# Side-chain swaps in a minibinder against a Synechococcus lysozyme inhibitor

The target is the membrane-bound lysozyme inhibitor of c-type lysozyme from an unclassified Synechococcus: MLRCLAAAALLGGLSSSLLCLKAEELSLQKESSSSYRCSGGEQLEATYYGLRDGSLAFVRLRLPDGRQLTLPQISSASGARFSADSKFTWWIKGNSGFLQQRDSHGKWNVTLKDCDSVT

The starting binder has 89 residues: NRMEAIAAAGMRALGKEPGDVSDDEMEIAFDLLIAFLRHLARRIREDPSVSGEEKREHRRIIREVIKRMAKRDPERFGRYLEEFKEIAQ

Structure prediction before any mutation:
């Protein structure tokens, strides 16, 4: 399909031609998958994806309650940090990680802690 | 930039033939597009540097993406429709 959205004006005035080019050349690439066990006994599955051109990395999480989240990677001074919509943040460094979740009052709380990779 | 890449990845999956996209790939495409729409909505609501003209263009883009998502998968679209209905007016 060769449909081009007029998203270019949104993204700093780039033409829809540029967006169409990126769409045709981009492919989702599964990079790795890890299982984690957290300190409360919870299990969390993480699958890490990237685009072939390196312009985007994200994680797909399966939470202990069965929910699935897709979190783009954001800037981090240490390790890797994945967050979207200001509601969930997954932090990893080495083989460890933790999940933060924003409550209804806007406060961030660690809801899965001391998660260690088992795979 | 990152939001441009997110939108491009999601729109690529929406443009594939139904038989060429797995259920998991479509779920990812919707999640990426929802993240993009939330970004635009946040700019409309919260960013004072965004001009009135930019806000109108963002709303137009939101309407277009919602329309394409609904055309592609009406059942999954309904999970997110209410979130963006007000801002897309």
């Amino acid at each position: 399909m060769l449909r081009c959205l007029a998203a270019a004006a949104l993204l700093g005035g780039l033409s829809s031609s540029l967006l169409c080019l990126k769409a045709e050349e981009l492919s989702l690439q599964k990079e790795s998958s890890s299982s984690y066990r957290c300190s409360g006994g919870e299990q969390l599955e993480a699958t890490y994806y990237g685009l072939r051109d390196g312009s985007l990395a994200f994680v797909r999480l399966r939470l202990p309650d069965g929910r699935q989240l897709t979190l783009p990677q954001i800037s981090s001074a240490s390790g890797a940090r994945f967050s979207a919509d200001s509601k969930f943040t997954w932090w990893i460094k080495g083989n460890s990680g933790f999940l933060q979740q924003r409550d209804s009052h806007g406060k961030w709380n660690v809801t899965l802690k001391d998660c260690d990779s088992v795979t | 930039n990152r939001m441009e890449a997110i939108a491009a990845a999601g729109m690529r999956a929406l443009g594939k033939e139904p038989g060429d996209v797995s259920d998991d790939e479509m779920e990812i495409a919707f999640d990426l597009l929802i993240a993009f729409l939330r970004h635009l909505a946040r700019r409309i609501r919260e960013d004072p540097s965004v001009s009135g003209e930019e806000k109108r263009e963002h709303r137009r883009i939101i309407r277009e993406v919602i329309k394409r998502m609904a055309k592609r998968d009406p059942e999954r679209f309904g999970r997110y429709l209410e979130e963006f209905k007000e801002i897309a007016q």

The site lies largely on the target's strands, where nonpolar Leu51, Leu56, Phe58 and Pro72 accompany Tyr49, Arg60 and Thr70, with Asp85 in a loop. Binder helices 1 and 2 cover this surface, while helix 3 meets the target's N-terminal segment.

All structures and outcomes here come from computation, not experiment. Each trial alters the working design, the best variant so far.

## p.Asp24Glu

What does lengthening an acid in helix 2 do? The variant is predicted to bind far better and becomes the working design. Binder Asp24 has no steady partner, whereas Glu24 hydrogen-bonds to target Tyr49, plausibly through its extra reach. The pose also shifts, bringing binder Arg42 against target Asp85 and Ser86.

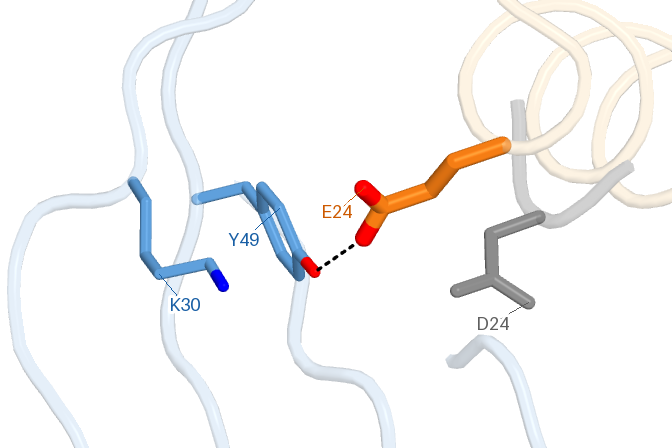
The p.Asp24Glu swap, with the old side chain gray, the new one orange, and target Lys30 and Tyr49 blue. Here and below, any dashes link polar atoms that lie close in one sampled model; the text goes by what most predictions agree on, which may be fewer bonds.

## p.Glu27Tyr

How does tyrosine compare with glutamate one turn along? Predicted binding is far worse. Binder Glu27 forms a salt bridge with target Arg60, which neutral tyrosine cannot do. That loss is a likely cause, though the variant cannot be placed reliably.

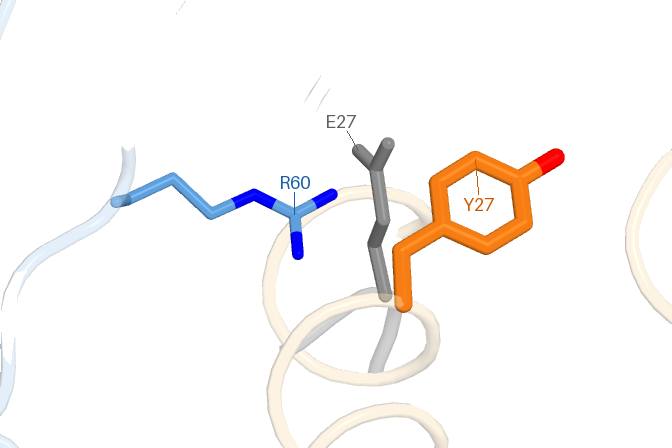
The p.Glu27Tyr swap with target Arg60.

## p.Met11Tyr + p.Lys16His + p.Glu27Leu

What if helix 1, the following loop and helix 2 change together? This variant is expected to bind worse. In a shifted pose, binder His16 hydrogen-bonds to the backbone of target Glu24, but Tyr11 only grazes target Leu18, where methionine packs. Binder Leu27 gives up the bridge to target Arg60, again suggesting that the charge matters.

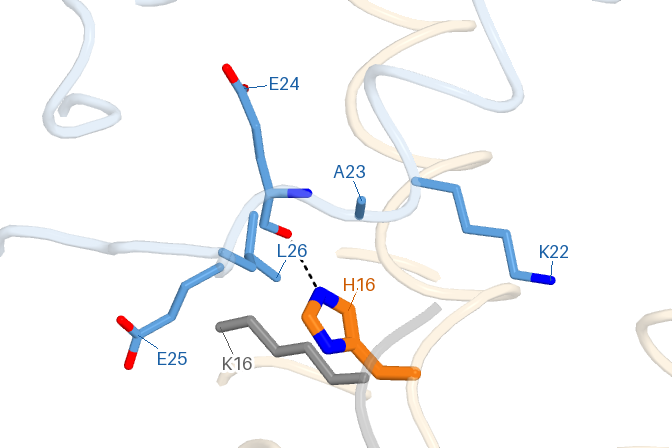
The p.Lys16His swap with target Lys22 through Leu26.

## p.Glu4Met + p.Glu24Tyr + p.Phe36Asn

What comes of replacing two acids and a phenylalanine? The prediction is far worse binding, with no dependable pose. The original side chains at binder positions 4 and 36 rest on target Leu14, and binder Glu24 bonds to target Tyr49. Disturbing any of these could contribute.

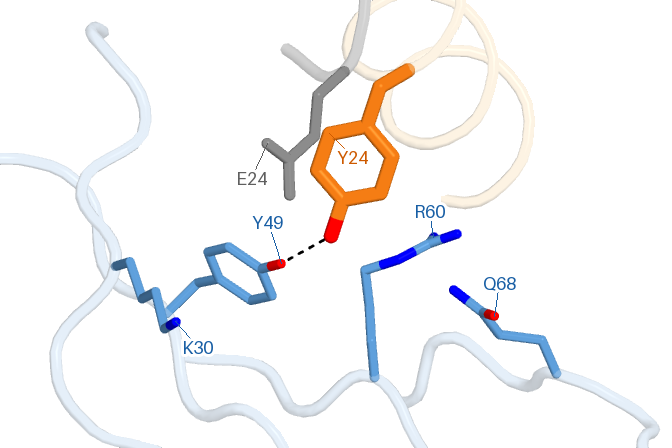
The p.Glu24Tyr swap with target Lys30, Tyr49, Arg60 and Gln68.

## p.Arg2Asp + p.Arg59Phe + p.Glu64Asp

And a charge reversal in helix 1, with two helix 3 swaps? These are predicted to make binding far worse, leaving the new contacts uncertain. Of the replaced binder residues, only Arg2 has steady partners, target Ile74 and the Gln73 backbone, making its swap a suspect, though an unproven one.

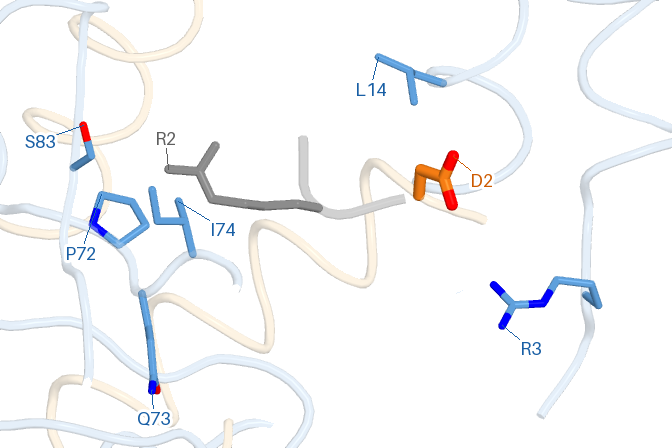
The p.Arg2Asp swap, overlaid on the earlier pose, with target Pro72, Gln73 and Ile74.

## p.Ala35Ile

How does isoleucine fare in place of a helix 2 alanine? Modelled binding is far worse, so alanine stays. Binder Ala35 only brushes target Asp85. A branched side chain might crowd this arrangement, but there is no trustworthy structure to confirm it.

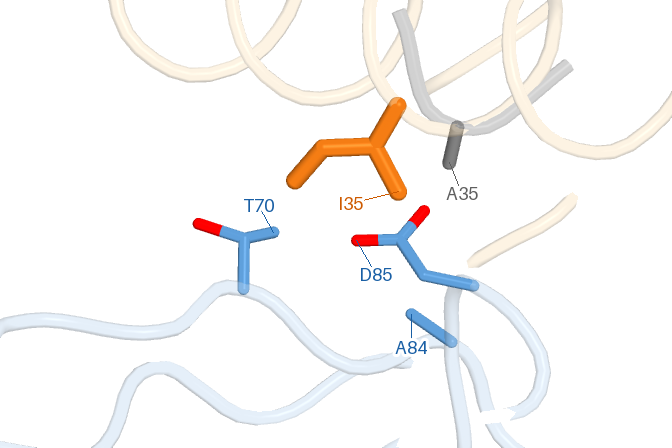
The p.Ala35Ile swap, overlaid on the earlier pose, with target Thr70, Ala84 and Asp85.

## p.Ala9Leu + p.Arg12Tyr + p.Ala35Ile

What if two helix 1 swaps accompany that isoleucine? The combination is predicted to bind far better, and all three carry forward. Binder Leu9 keeps target Leu51 and adds Leu26, while binder Tyr12 keeps target Leu26 and adds Ala23. The pose shifts, with binder Ile35 settling against target Pro72 and Ala84, although binder Arg42 loses its backbone hydrogen bond. Broader nonpolar packing may explain the gain, and isoleucine's effect apparently depends on context.

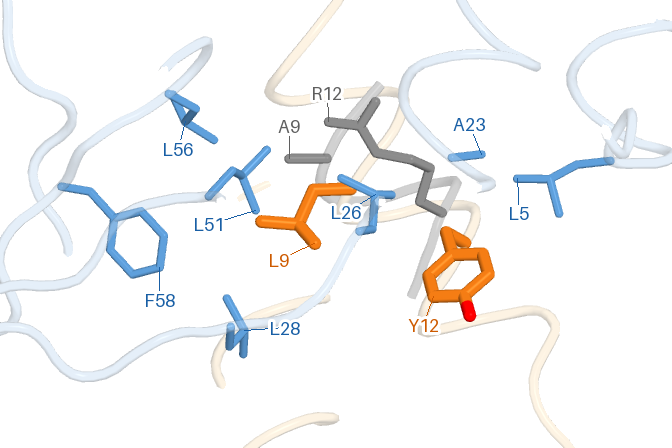
The p.Ala9Leu + p.Arg12Tyr swaps with target Ala23, Leu26 and Leu51.

## p.Arg38Leu

What does leucine do in place of a helix 2 arginine? It makes predicted binding far worse, and the pose is unresolved. Binder Arg38 lies against target Asp85 and forms a salt bridge with it, a pairing probably missed with uncharged leucine.

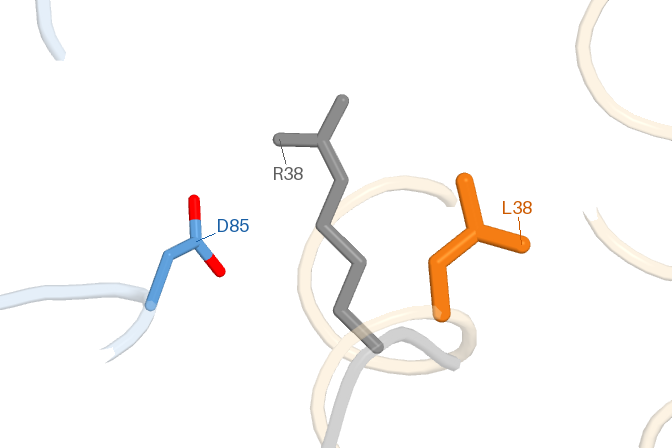
The p.Arg38Leu swap, overlaid on the earlier pose, with target Asp85.

## p.Tyr12Trp + p.Arg38His + p.Ile61Phe

How about a new ring in each of these helices? The variant is computed to bind far worse and has no reliable placement. Shorter, mostly neutral histidine is a poor partner for target Asp85. The larger rings may also disturb binder Tyr12's packing on target Ala23 and Leu26, or binder Ile61's on target Leu11 and Leu14.

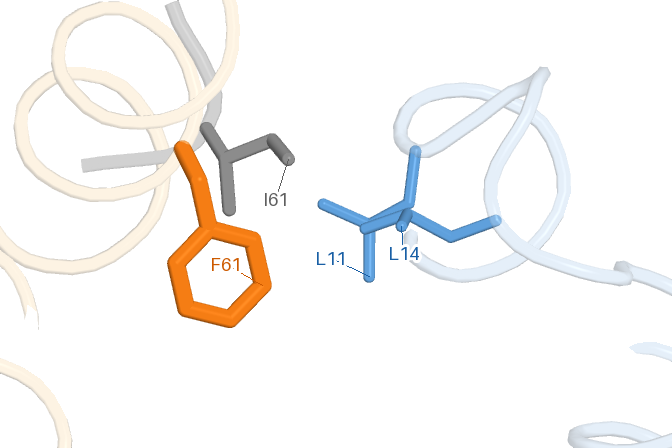
The p.Ile61Phe swap, overlaid on the earlier pose, with target Leu11 and Leu14.

## p.Arg2Phe + p.Tyr12Asn + p.Glu64Ile

What happens when two charged residues turn nonpolar and tyrosine becomes asparagine? Expected binding is worse. Binder position 2 trades target Ile74 for Pro72, and binder position 64 still meets target Leu10. The smaller Asn12 keeps target Leu26 but loses Ala23, perhaps part of the cost.

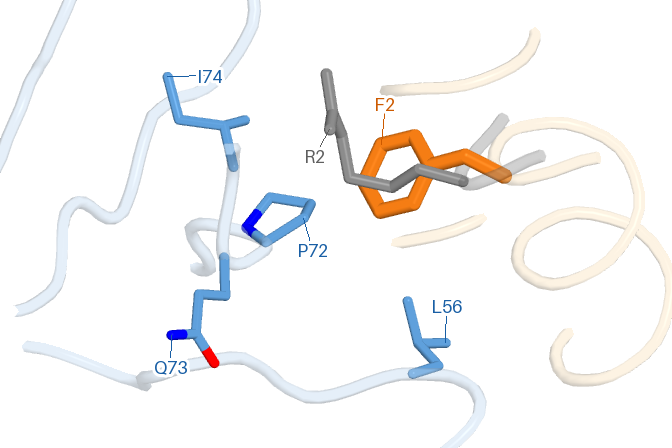
The p.Arg2Phe swap with target Pro72 and Ile74.

## p.Ile6Phe

How does an aromatic ring compare with isoleucine in helix 1? The variant is predicted to bind far worse. Both side chains lie against target Leu56 and Pro72, while binder Arg2 loses target Ile74. The contacts hardly explain so large a drop; shape may matter.

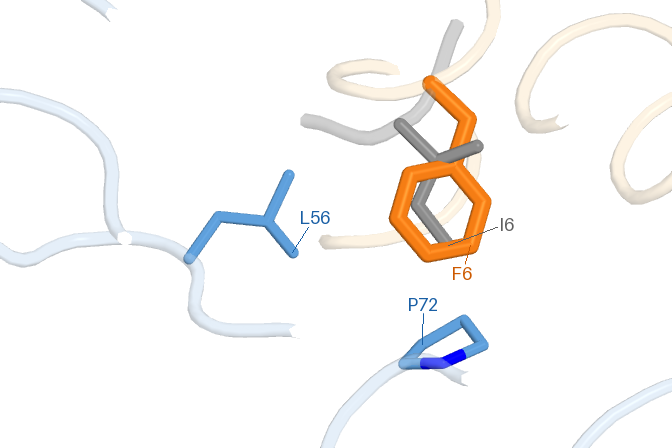
The p.Ile6Phe swap with target Leu56 and Pro72.

## p.Ala5Arg + p.Glu17Asp + p.Ile35Leu

What follows from a helix 1 arginine and two conservative swaps? Predicted binding is about the same, and none is kept. Binder Arg5 leans on target Ser55, which alanine only skims, and binder position 17 remains without a partner. Binder Leu35 retains target Pro72 and Ala84 and adds Thr70, so added contact need not bring a gain.

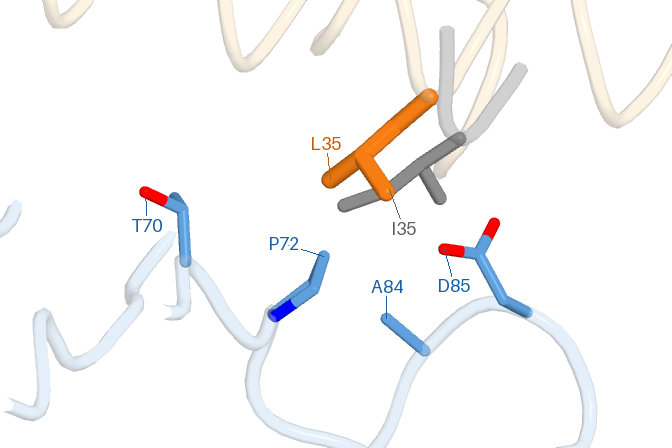
The p.Ile35Leu swap with target Thr70, Pro72 and Ala84.

## p.Arg2Glu + p.Met11Gln + p.Arg60Met

What if helices 1 and 3 each lose an arginine and methionine becomes glutamine? Computed binding is essentially unchanged, so the working design stands. Binder Glu2 loosens from target Ile74, binder Gln11 grazes target Cys4, and binder Met60 loses arginine's bond to the backbone of target Leu10. New packing elsewhere in the shifted pose may compensate.

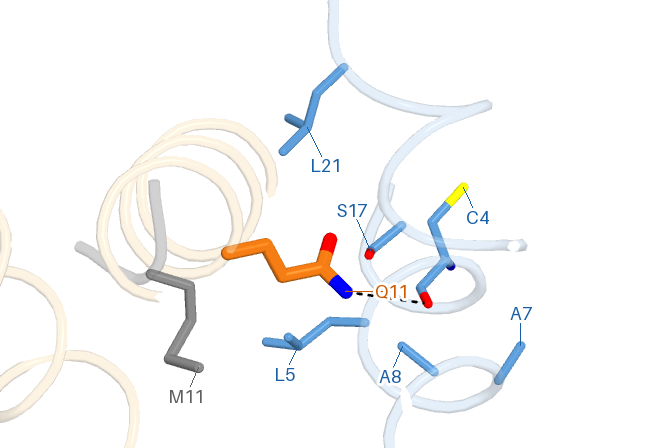
The p.Met11Gln swap with target Cys4 and Leu5.

## p.Arg2Lys + p.Ala5Ile + p.Arg42Tyr

How do lysine and isoleucine in helix 1 combine with tyrosine in helix 2? The result is predicted to bind far worse. Beforehand, binder Arg2 meets target Ile74, binder Ala5 skims target Ser55 and Leu56, and binder Arg42 rests on target Asp85. Without a credible new pose, the cause stays open.

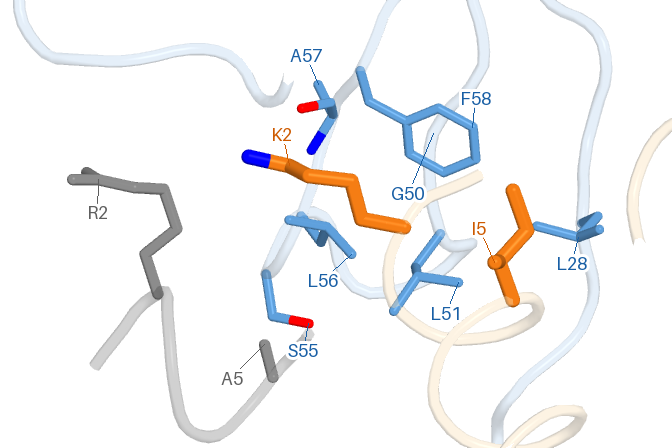
The p.Arg2Lys + p.Ala5Ile swaps, overlaid on the earlier pose, with target Ser55 and Leu56.

## p.Glu4Tyr + p.Ile28Leu + p.Arg60Trp

What about two new aromatics and an isomer swap in helix 2? Modelled binding is far worse, with placement uncertain. Binder Ile28 nestles among target Leu28, Tyr49, Phe58 and Arg60, where branching could matter. The rings could equally be responsible, replacing binder Glu4 near target Ser15 and binder Arg60 at target Leu10.

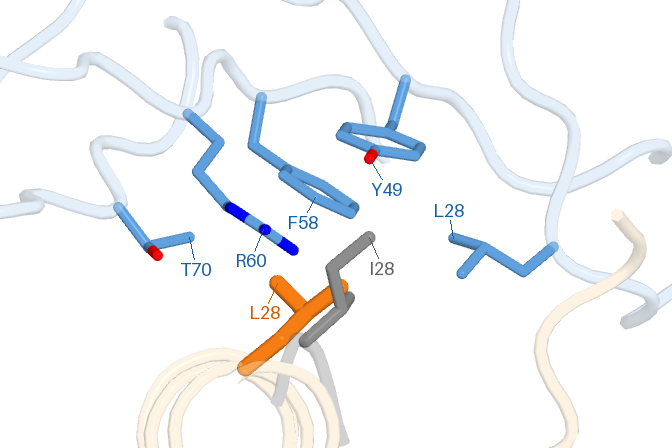
The p.Ile28Leu swap with target Leu28, Tyr49, Phe58 and Arg60.

## p.Ile35Phe

How does phenylalanine fare at binder position 35? It is predicted to bind worse. The ring keeps target Pro72 and Ala84, but helix 1 loses packing on target Ala23, Leu26 and Ile74, suggesting that the added bulk is felt across the interface.

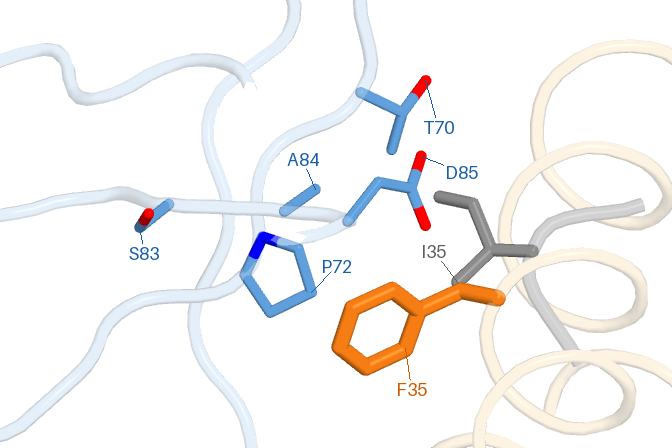
The p.Ile35Phe swap with target Pro72 and Ala84.

## p.Arg2Gln + p.Ala13Leu + p.Glu17Asp

What do glutamine and leucine in helix 1 do alongside a shorter loop acid? Predicted binding is better, and all three join the working design. Binder Gln2 exchanges packing on target Ile74 for a hydrogen bond to the Gln73 backbone. Binder Leu13 just reaches target Leu28, while binder Asp17 has no steady partner. The pose shifts, bringing binder Leu9 onto target Leu56 and Phe58, which may help, though no single swap can take credit.

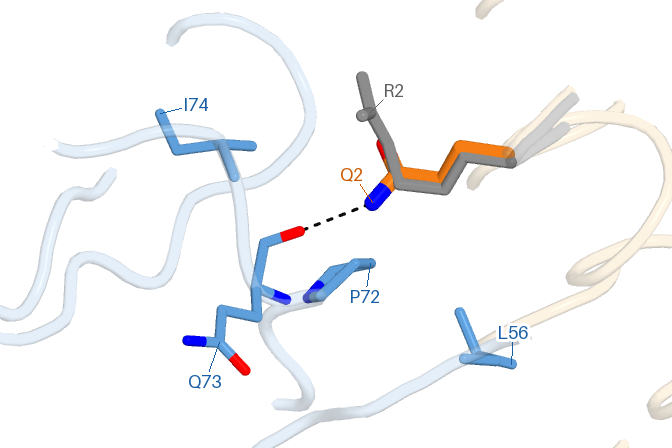
The p.Arg2Gln swap with target Gln73 and Ile74.

## p.Met11Val + p.Arg60Ser + p.Arg68Ile

What if valine enters helix 1 and two arginines leave helix 3? Expected binding stays about level, and the swaps are not retained. Binder Val11 and Ile68 now pack against target Leu10, apparently to little net effect. Binder position 60 lacks steady contact either way.

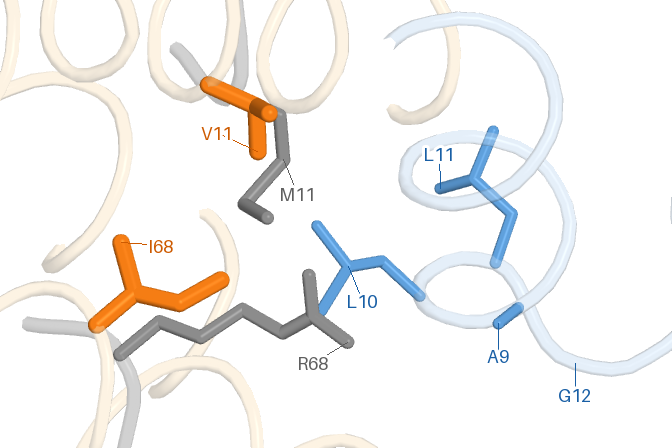
The p.Met11Val + p.Arg68Ile swaps with target Ala9 through Gly12.

## The resulting design and what the target favors

The best design, predicted to bind far better than the start and with a confidently modelled interface, carries p.Arg2Gln + p.Ala9Leu + p.Arg12Tyr + p.Ala13Leu + p.Glu17Asp + p.Asp24Glu + p.Ala35Ile.

Its sequence is: NQMEAIAALGMYLLGKDPGDVSDEEMEIAFDLLIIFLRHLARRIREDPSVSGEEKREHRRIIREVIKRMAKRDPERFGRYLEEFKEIAQ

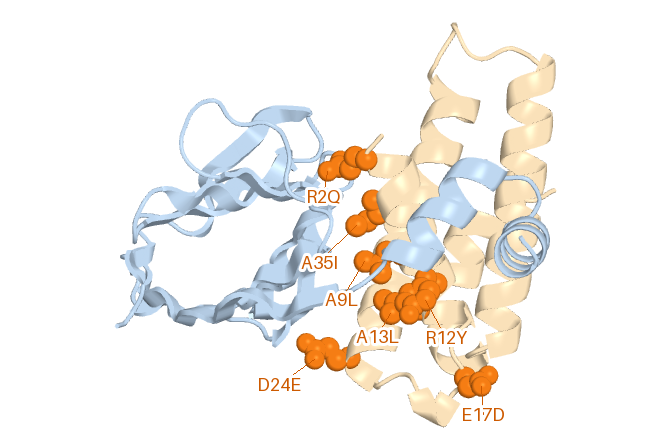
The final complex, with the target pale blue, the binder pale orange and side chains differing from the start as orange spheres.

The predictions favor an aliphatic core: binder Ile6 on target Leu56 and Pro72, binder Leu9 on target Leu51, Leu56 and Phe58, and binder Ile28 on target Tyr49, Phe58 and Arg60. With binder Leu9 and Tyr12 present, isoleucine or leucine at position 35 suits target Pro72 and Ala84.

Around that core, they favor binder Glu24, Glu27 and Asp31 facing target Arg60, with Glu24 also reaching target Lys30 and Tyr49, and binder Arg38 facing target Asp85. At the edges, binder Gln2 bonds to the target backbone and binder Tyr12 covers target Leu26. They disfavor removing the charge at binder position 27 or 38, shortening Glu24, and placing phenylalanine at position 6 or 35.